Side-chain changes in a minibinder against a YjgF-like deaminase

The target was the YjgF-like enamine/imine deaminase from Viridiplantae.

Target sequence: MHAAAVSSAKTIRGVSVARVALKNARAHTRSRVVDVRAAKKEIIATDKSPAALGPYSQAVKVGNTVYVSGQIGLTPAMEFAGSTVEEQTEQVMKNMGEVLNAAGATFDDVVKCTIMIANMDDFKTVNGIYGSRFPGENPPARATLAAKSLPLGALVEIDAVAVIG

Starting binder sequence: MKEKLKKLLNDFKAMLDKYGKYHKFQKFVDLVYKMLDDLLEEVDSYSEEDAAFTIRNVEMFKKRFEALAKKYKAEREASGQ

Here is the predicted structure of the unmutated complex.
Amino acid sequence: MHAAAVSSAKTIRGVSVARVALKNARAHTRSRVVDVRAAKKEIIATDKSPAALGPYSQAVKVGNTVYVSGQIGLTPAMEFAGSTVEEQTEQVMKNMGEVLNAAGATFDDVVKCTIMIANMDDFKTVNGIYGSRFPGENPPARATLAAKSLPLGALVEIDAVAVIG
Amino acid sequence: MKEKLKKLLNDFKAMLDKYGKYHKFQKFVDLVYKMLDDLLEEVDSYSEEDAAFTIRNVEMFKKRFEALAKKYKAEREASGQ
């Protein structure tokens, strides 16, 4: 047993070949050492979605996870797409798609959404438009709630979390 | 950066005084004005980094808002002439 353990010696520049071979075998077994410092915050921005309305980002990416800020029904020109919840929800989903795309994600990567509605009477309409972006059998997790008011008098606001890969 | 942000916010308000009336949704313009006032009250509490980040956001917002308002102004004058 003692001689067999020594026979797999290794070399790295200035060390024996047996020592390098043993080190490489262990590195191969572990396969990959993830550098935890690489999981830092990346700011996502696109001019295809409305500008942020304060000290926050359109989205933030950490590793392969994307946190999309709440989207309201503004166009990139900074006006509401319309006065109806239908028009605003369509624009919300368009804005979401553009921010996801800028982060390298798609709607298929979305795992969680929060839907905020100014009036719950609009739920069926919002849900229909929202759901059209998730046609498969595996829609994201969801919370839906009424809000007394939303930014700039918006009728609907939706945020998302996406996981790439 | 705080002084630059205060100037930018006040310039935005001045732009609203001049061009805001041409916007489609006047209640929206009022809410933007309030947002600018709220930001002005918060500026002194910002870090230099937060102020710089906010400047970039507000500059883009102002630019896009102004462009749209000027477009509507031109359209109104063409149809009202």

All structures and binding effects described here were computed rather than measured, so experiments might show something different.

1. Consider F25I+L68R, which was predicted to hurt binding relative to the starting design, the first template. In the binder, loop residue Phe25 had grazed target Phe80, and Leu68 on helix 3 had rested against target Glu79. Arginine might seem a natural partner for that glutamate, but the variant could not be placed reliably, and neither change could be blamed alone.

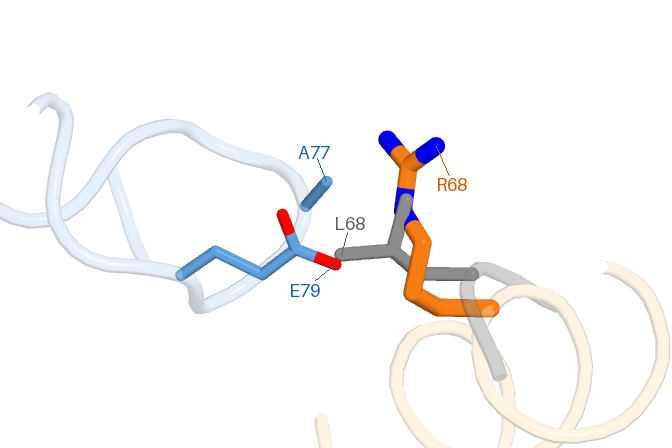
L68R is shown near target Ala77 and Glu79, with the old side chain gray, the new one orange and the target's residues blue. These views use one predicted model apiece and draw its polar contacts as dashes; the text counts only contacts that most of the models share.

2. Judged against the template, N57M conferred diminished predicted binding. Asn57, on binder helix 3, had lain against target Ala52 and hydrogen-bonded to the backbone of target Gly54 and Tyr56. The variant's pose was uncertain, but methionine lacks the amide that made those bonds, which probably explained the loss.

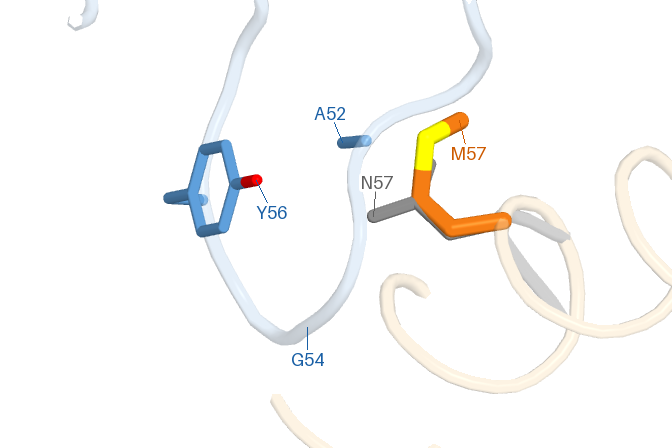
N57M is overlaid on the template's pose beside target Ala52, Gly54 and Tyr56.

3. The Y72H variant's predicted affinity sank below the template's. Tyr72 on binder helix 3 had formed a hydrogen bond with target Glu79. The shorter histidine may have been unable to reach that carboxylate, although there was no dependable pose to confirm this.

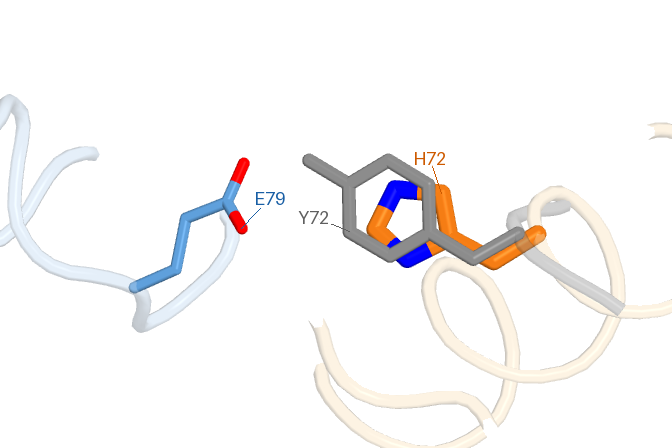
Y72H is shown with target Glu79.

4. For modelled binding, K24H was about neutral, and the template was kept. Binder loop residue Lys24 had only brushed target Glu79, so there was perhaps little to lose. Where the histidine would sit remained unclear.

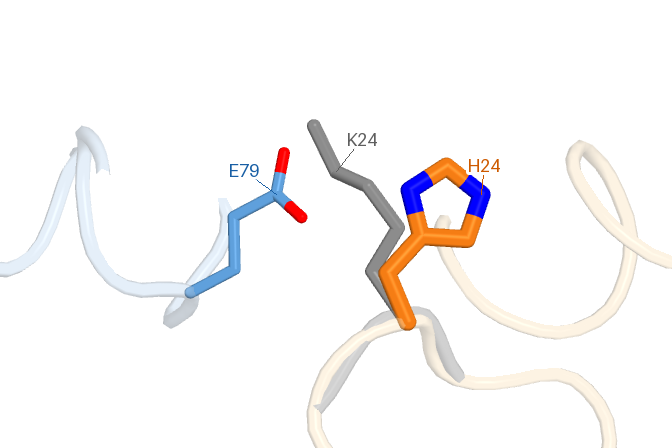
K24H is overlaid on the template's pose near target Glu79.

5. Computed binding with K24E+F28M+F61Y worsened. Phe28 on binder helix 2 had nestled among target Leu74, Met78, Phe80 and Leu152, while Phe61 on helix 3 had met target Leu53 and Met78. Disturbing this hydrophobic cluster could have been costly, as could putting a negative charge near target Glu79. With the changes made together and no trustworthy pose, the cause stayed open.

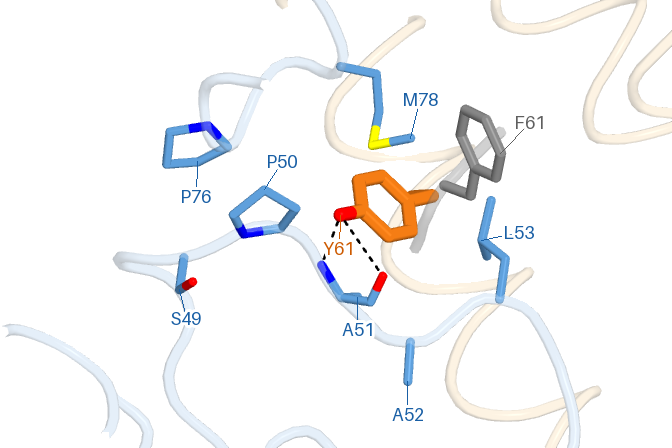
F61Y is shown with target Ser49, Pro50, Ala51, Ala52, Leu53, Pro76 and Met78.

6. When F65Y was assessed, the variant was predicted to bind about as strongly as the template. Both rings at this helix 3 position merely skimmed target Ala77 and Met78. The added hydroxyl apparently offered nothing useful, and the change was left behind.

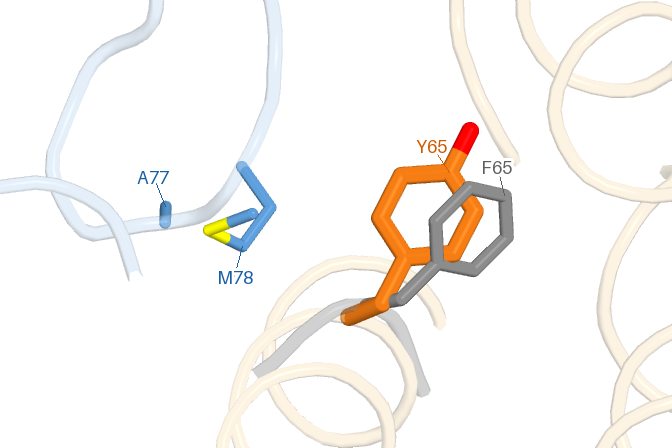
F65Y is shown beside target Ala77 and Met78.

7. Next came D50V, which was predicted to help binding greatly. Asp50 on binder helix 3 had made no lasting target contact, and valine only grazed target Pro55. Elsewhere, however, binder Leu36, Leu39 and Phe61 gained contacts with target Leu53, Gly54 and Ala51, respectively. Removing a charge beside this largely nonpolar target loop may have let the helices settle closer. This variant became the template.

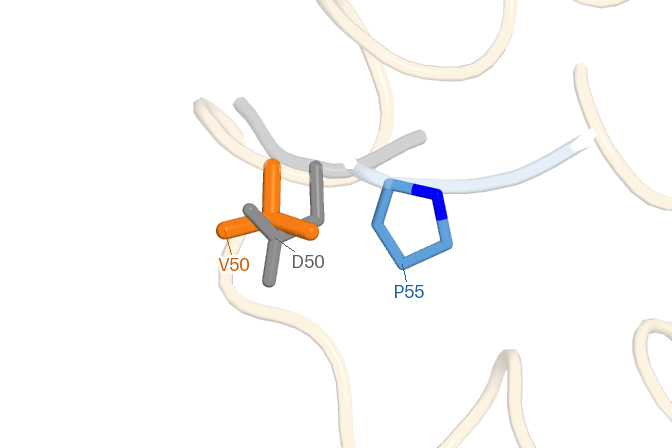
D50V is shown with target Pro55.

8. Compared with that template, M35T conferred improved predicted binding. Met35 on binder helix 2 had touched target Leu53 and Leu152, whereas threonine touched only Leu53. Binder Phe25 gained packing against target Phe80 and Gly82, and binder Leu68 against target Ala77, while binder Leu36 and Tyr46 eased away from target Leu53 and Pro55. The smaller side chain perhaps allowed a better overall fit, and it was carried forward.

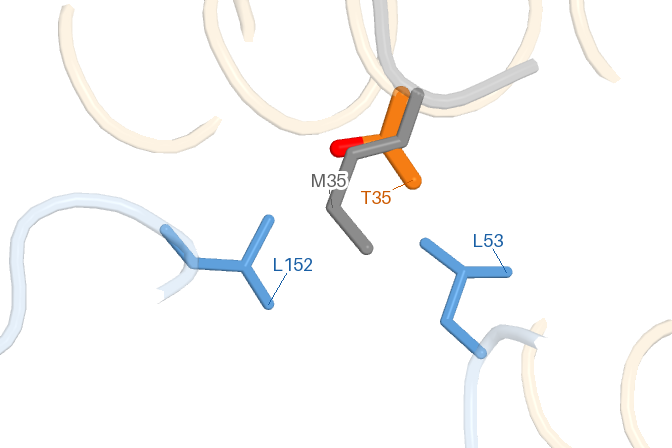
M35T is shown with target Leu53 and Leu152.

9. The F28L variant's computed affinity fell below the template's. The phenylalanine had spanned target Leu74, Met78, Phe80 and Leu152, but leucine reached only Leu152, and binder Phe25 and Phe53 also lost contacts. A new salt bridge from binder Lys71 to target Glu79 and renewed packing of binder Tyr46 on target Pro55 did not compensate. This patch seemed to need the breadth of an aromatic ring.

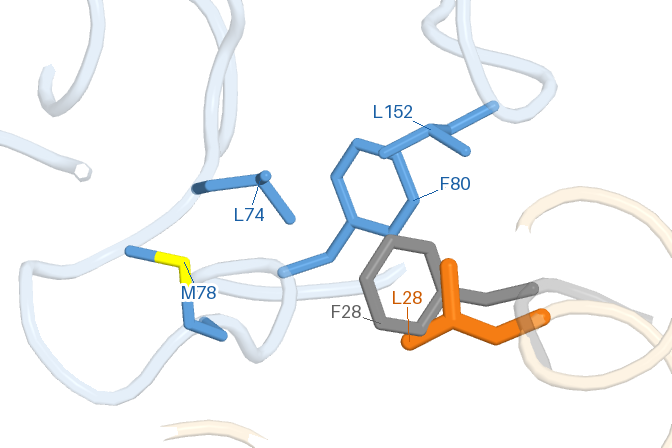
F28L is shown among target Leu74, Met78, Phe80 and Leu152.

10. For predicted binding, N57Y was severely detrimental, and the variant found no reliable placement. Like methionine earlier, tyrosine removed the amide that had bonded to the backbone of target Gly54 and Tyr56. Both results suggested that this site called for a compact polar group and had little room for bulk.

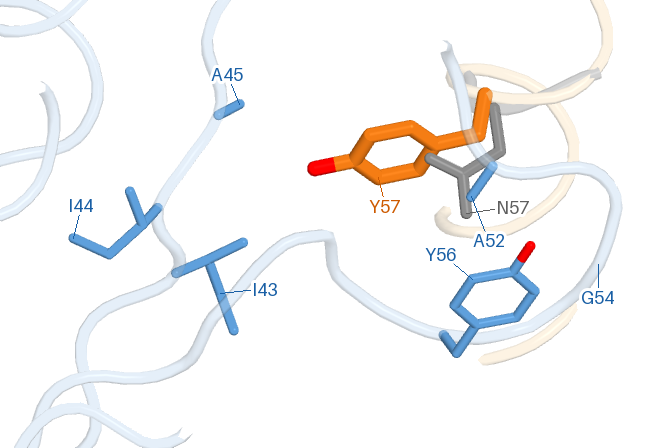
N57Y is overlaid on the template's pose with target Ile43, Ile44, Ala45, Ala52, Gly54 and Tyr56.

11. Modelled binding with Y46R worsened sharply. Binder loop residue Tyr46 had lightly touched target Pro55, whereas arginine held no stable target contact, and binder Phe25 lost its contact with target Gly82. Aromatic rings often pair well with proline, but these small shifts did not explain so large a drop.

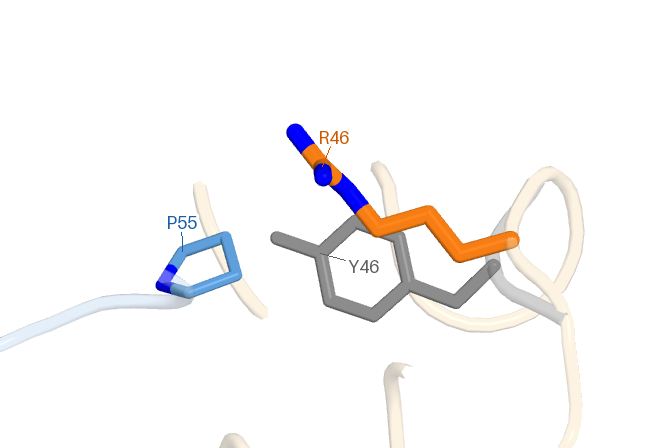
Y46R is shown near target Pro55.

12. On assessment, the F25D+M60E variant was expected to bind more strongly than the template. Binder Phe25 had lain against target Phe80, Gly82 and Ser83, while aspartate just brushed Phe80. On binder helix 3, Glu60 kept methionine's contact with target Ala51. The contacts did not account for the gain, and neither change was tested alone. Both entered the template.

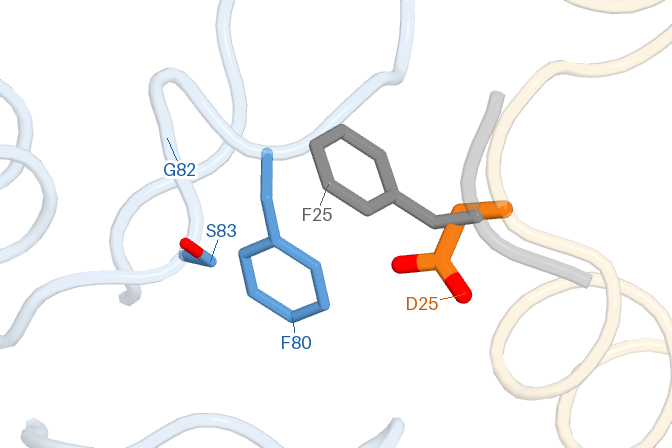
F25D is shown with target Phe80, Gly82 and Ser83.

13. Now take L31A+L39R+F65M, which was predicted to help binding. On binder helix 2, Ala31 kept leucine's contact with target Leu152, and Arg39 traded packing against target Leu53 and Gly54 for a hydrogen bond to the Leu53 backbone. Binder Met65 skimmed target Ala77 and Met78 as phenylalanine had, while binder Leu36 and Tyr72 gained packing against target Leu53 and Glu79. The new hydrogen bond may have contributed, but credit belonged to the whole set, which was carried forward.

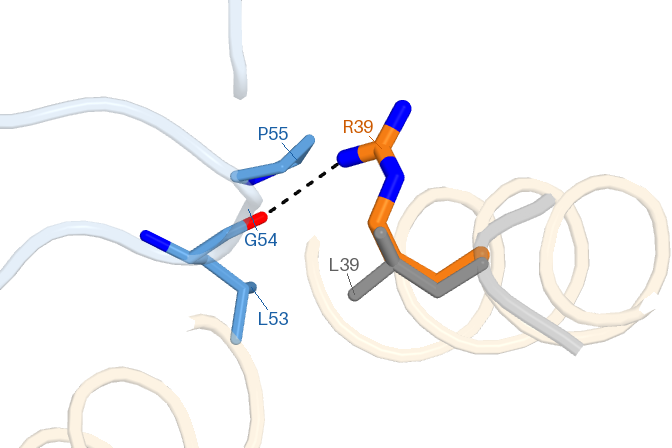
L39R is shown beside target Leu53, Gly54 and Pro55.

14. Set against the updated template, F61Y conferred essentially no change in predicted binding. The binder's ring still met target Ala51, Leu53 and Met78, and exchanged target Leu152 for Ala52. The hydroxyl thus appeared tolerable in this background, but it was not adopted.

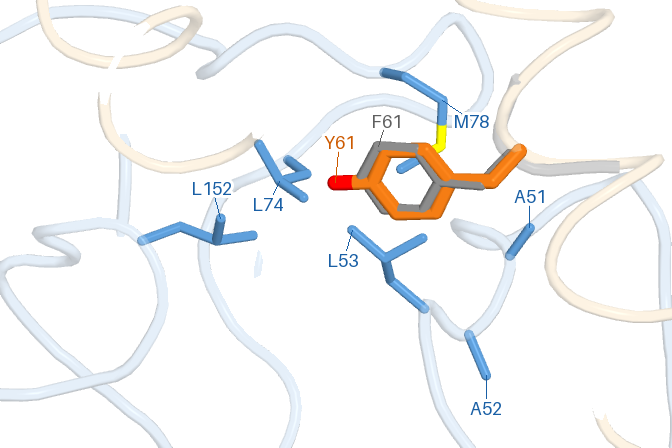
F61Y is shown among target Ala51, Ala52, Leu53, Leu74, Met78 and Leu152.

15. The Y46W variant's modelled affinity stayed roughly level with the template's. Tryptophan rested on target Pro55, as tyrosine did in this template, though binder Phe53 lost its contact with that proline. Together with the arginine result, this suggested a preference for an aromatic ring at binder position 46. Tyrosine stayed.

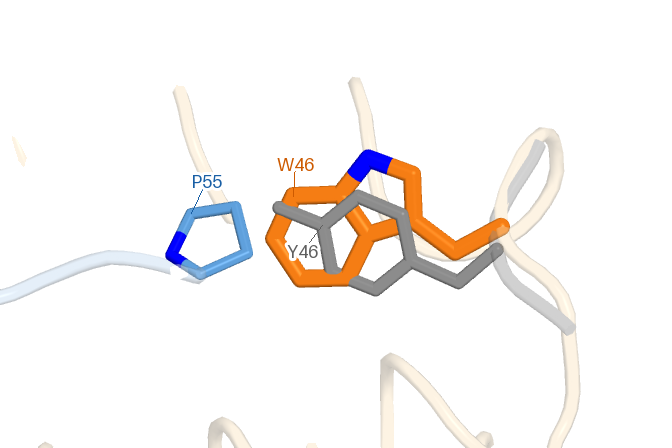
Y46W is shown with target Pro55.

16. For computed binding, A31H was close to neutral. Histidine kept the contact with target Leu152 and also reached target Gly153, while binder Phe53 lost target Ile43. These shifts may have offset each other, and alanine was retained.

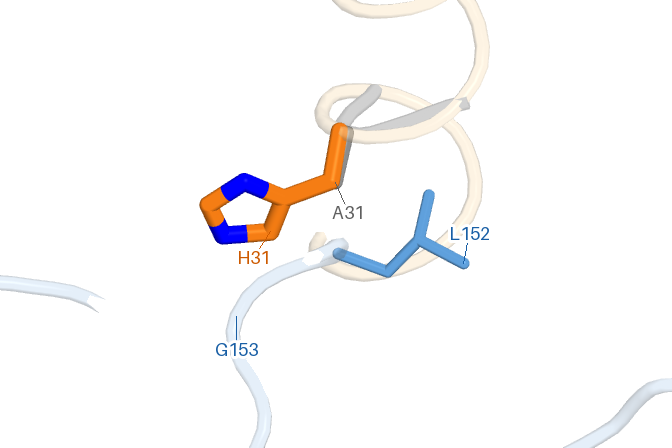
A31H is shown beside target Leu152 and Gly153.

The best design overall was variant 13, which carried F25D+L31A+M35T+L39R+D50V+M60E+F65M. It was predicted to bind far better than the start, with a confidently modelled interface.

Final binder sequence: MKEKLKKLLNDFKAMLDKYGKYHKDQKFVDAVYKTLDDRLEEVDSYSEEVAAFTIRNVEEFKKRMEALAKKYKAEREASGQ

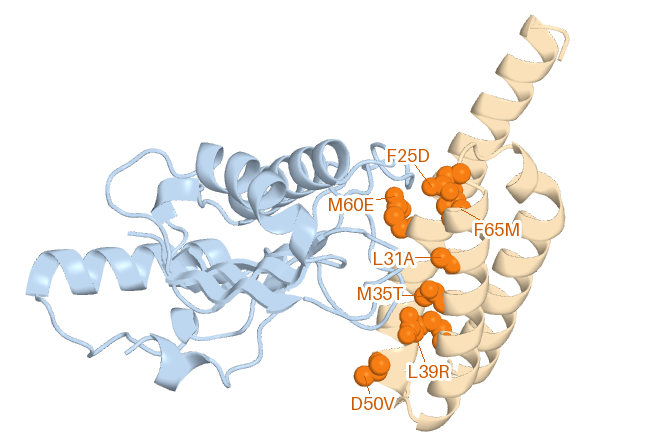
The final complex is shown with the target pale blue, the binder pale orange and the side chains that differ from the start as orange spheres.

Overall, the predictions favored an aromatic interface supported by well-placed hydrogen bonds. Binder Phe28 covered target Leu74, Met78, Phe80 and Leu152, and either phenylalanine or tyrosine at binder position 61 bridged target Leu53 and Met78. Binder Phe53 and an aromatic residue at position 46 met the region around target Pro55. Among the binder's polar groups, Asn57 bonded to the backbone of target Gly54 and Tyr56, Tyr72 to target Glu79, and Arg64 to the backbone of target Ser49 and Pro76, although Phe53 and Arg64 were never varied.

Around this core, the predictions preferred nonpolar valine to aspartate at binder position 50 and compact threonine to methionine at 35. Asp25 with Glu60, and Arg39 with Ala31 and Met65, were supported only as groups. The binder changes to avoid were a bulkier replacement for Asn57, a smaller side chain in place of Phe28 or Tyr72, and arginine at position 46.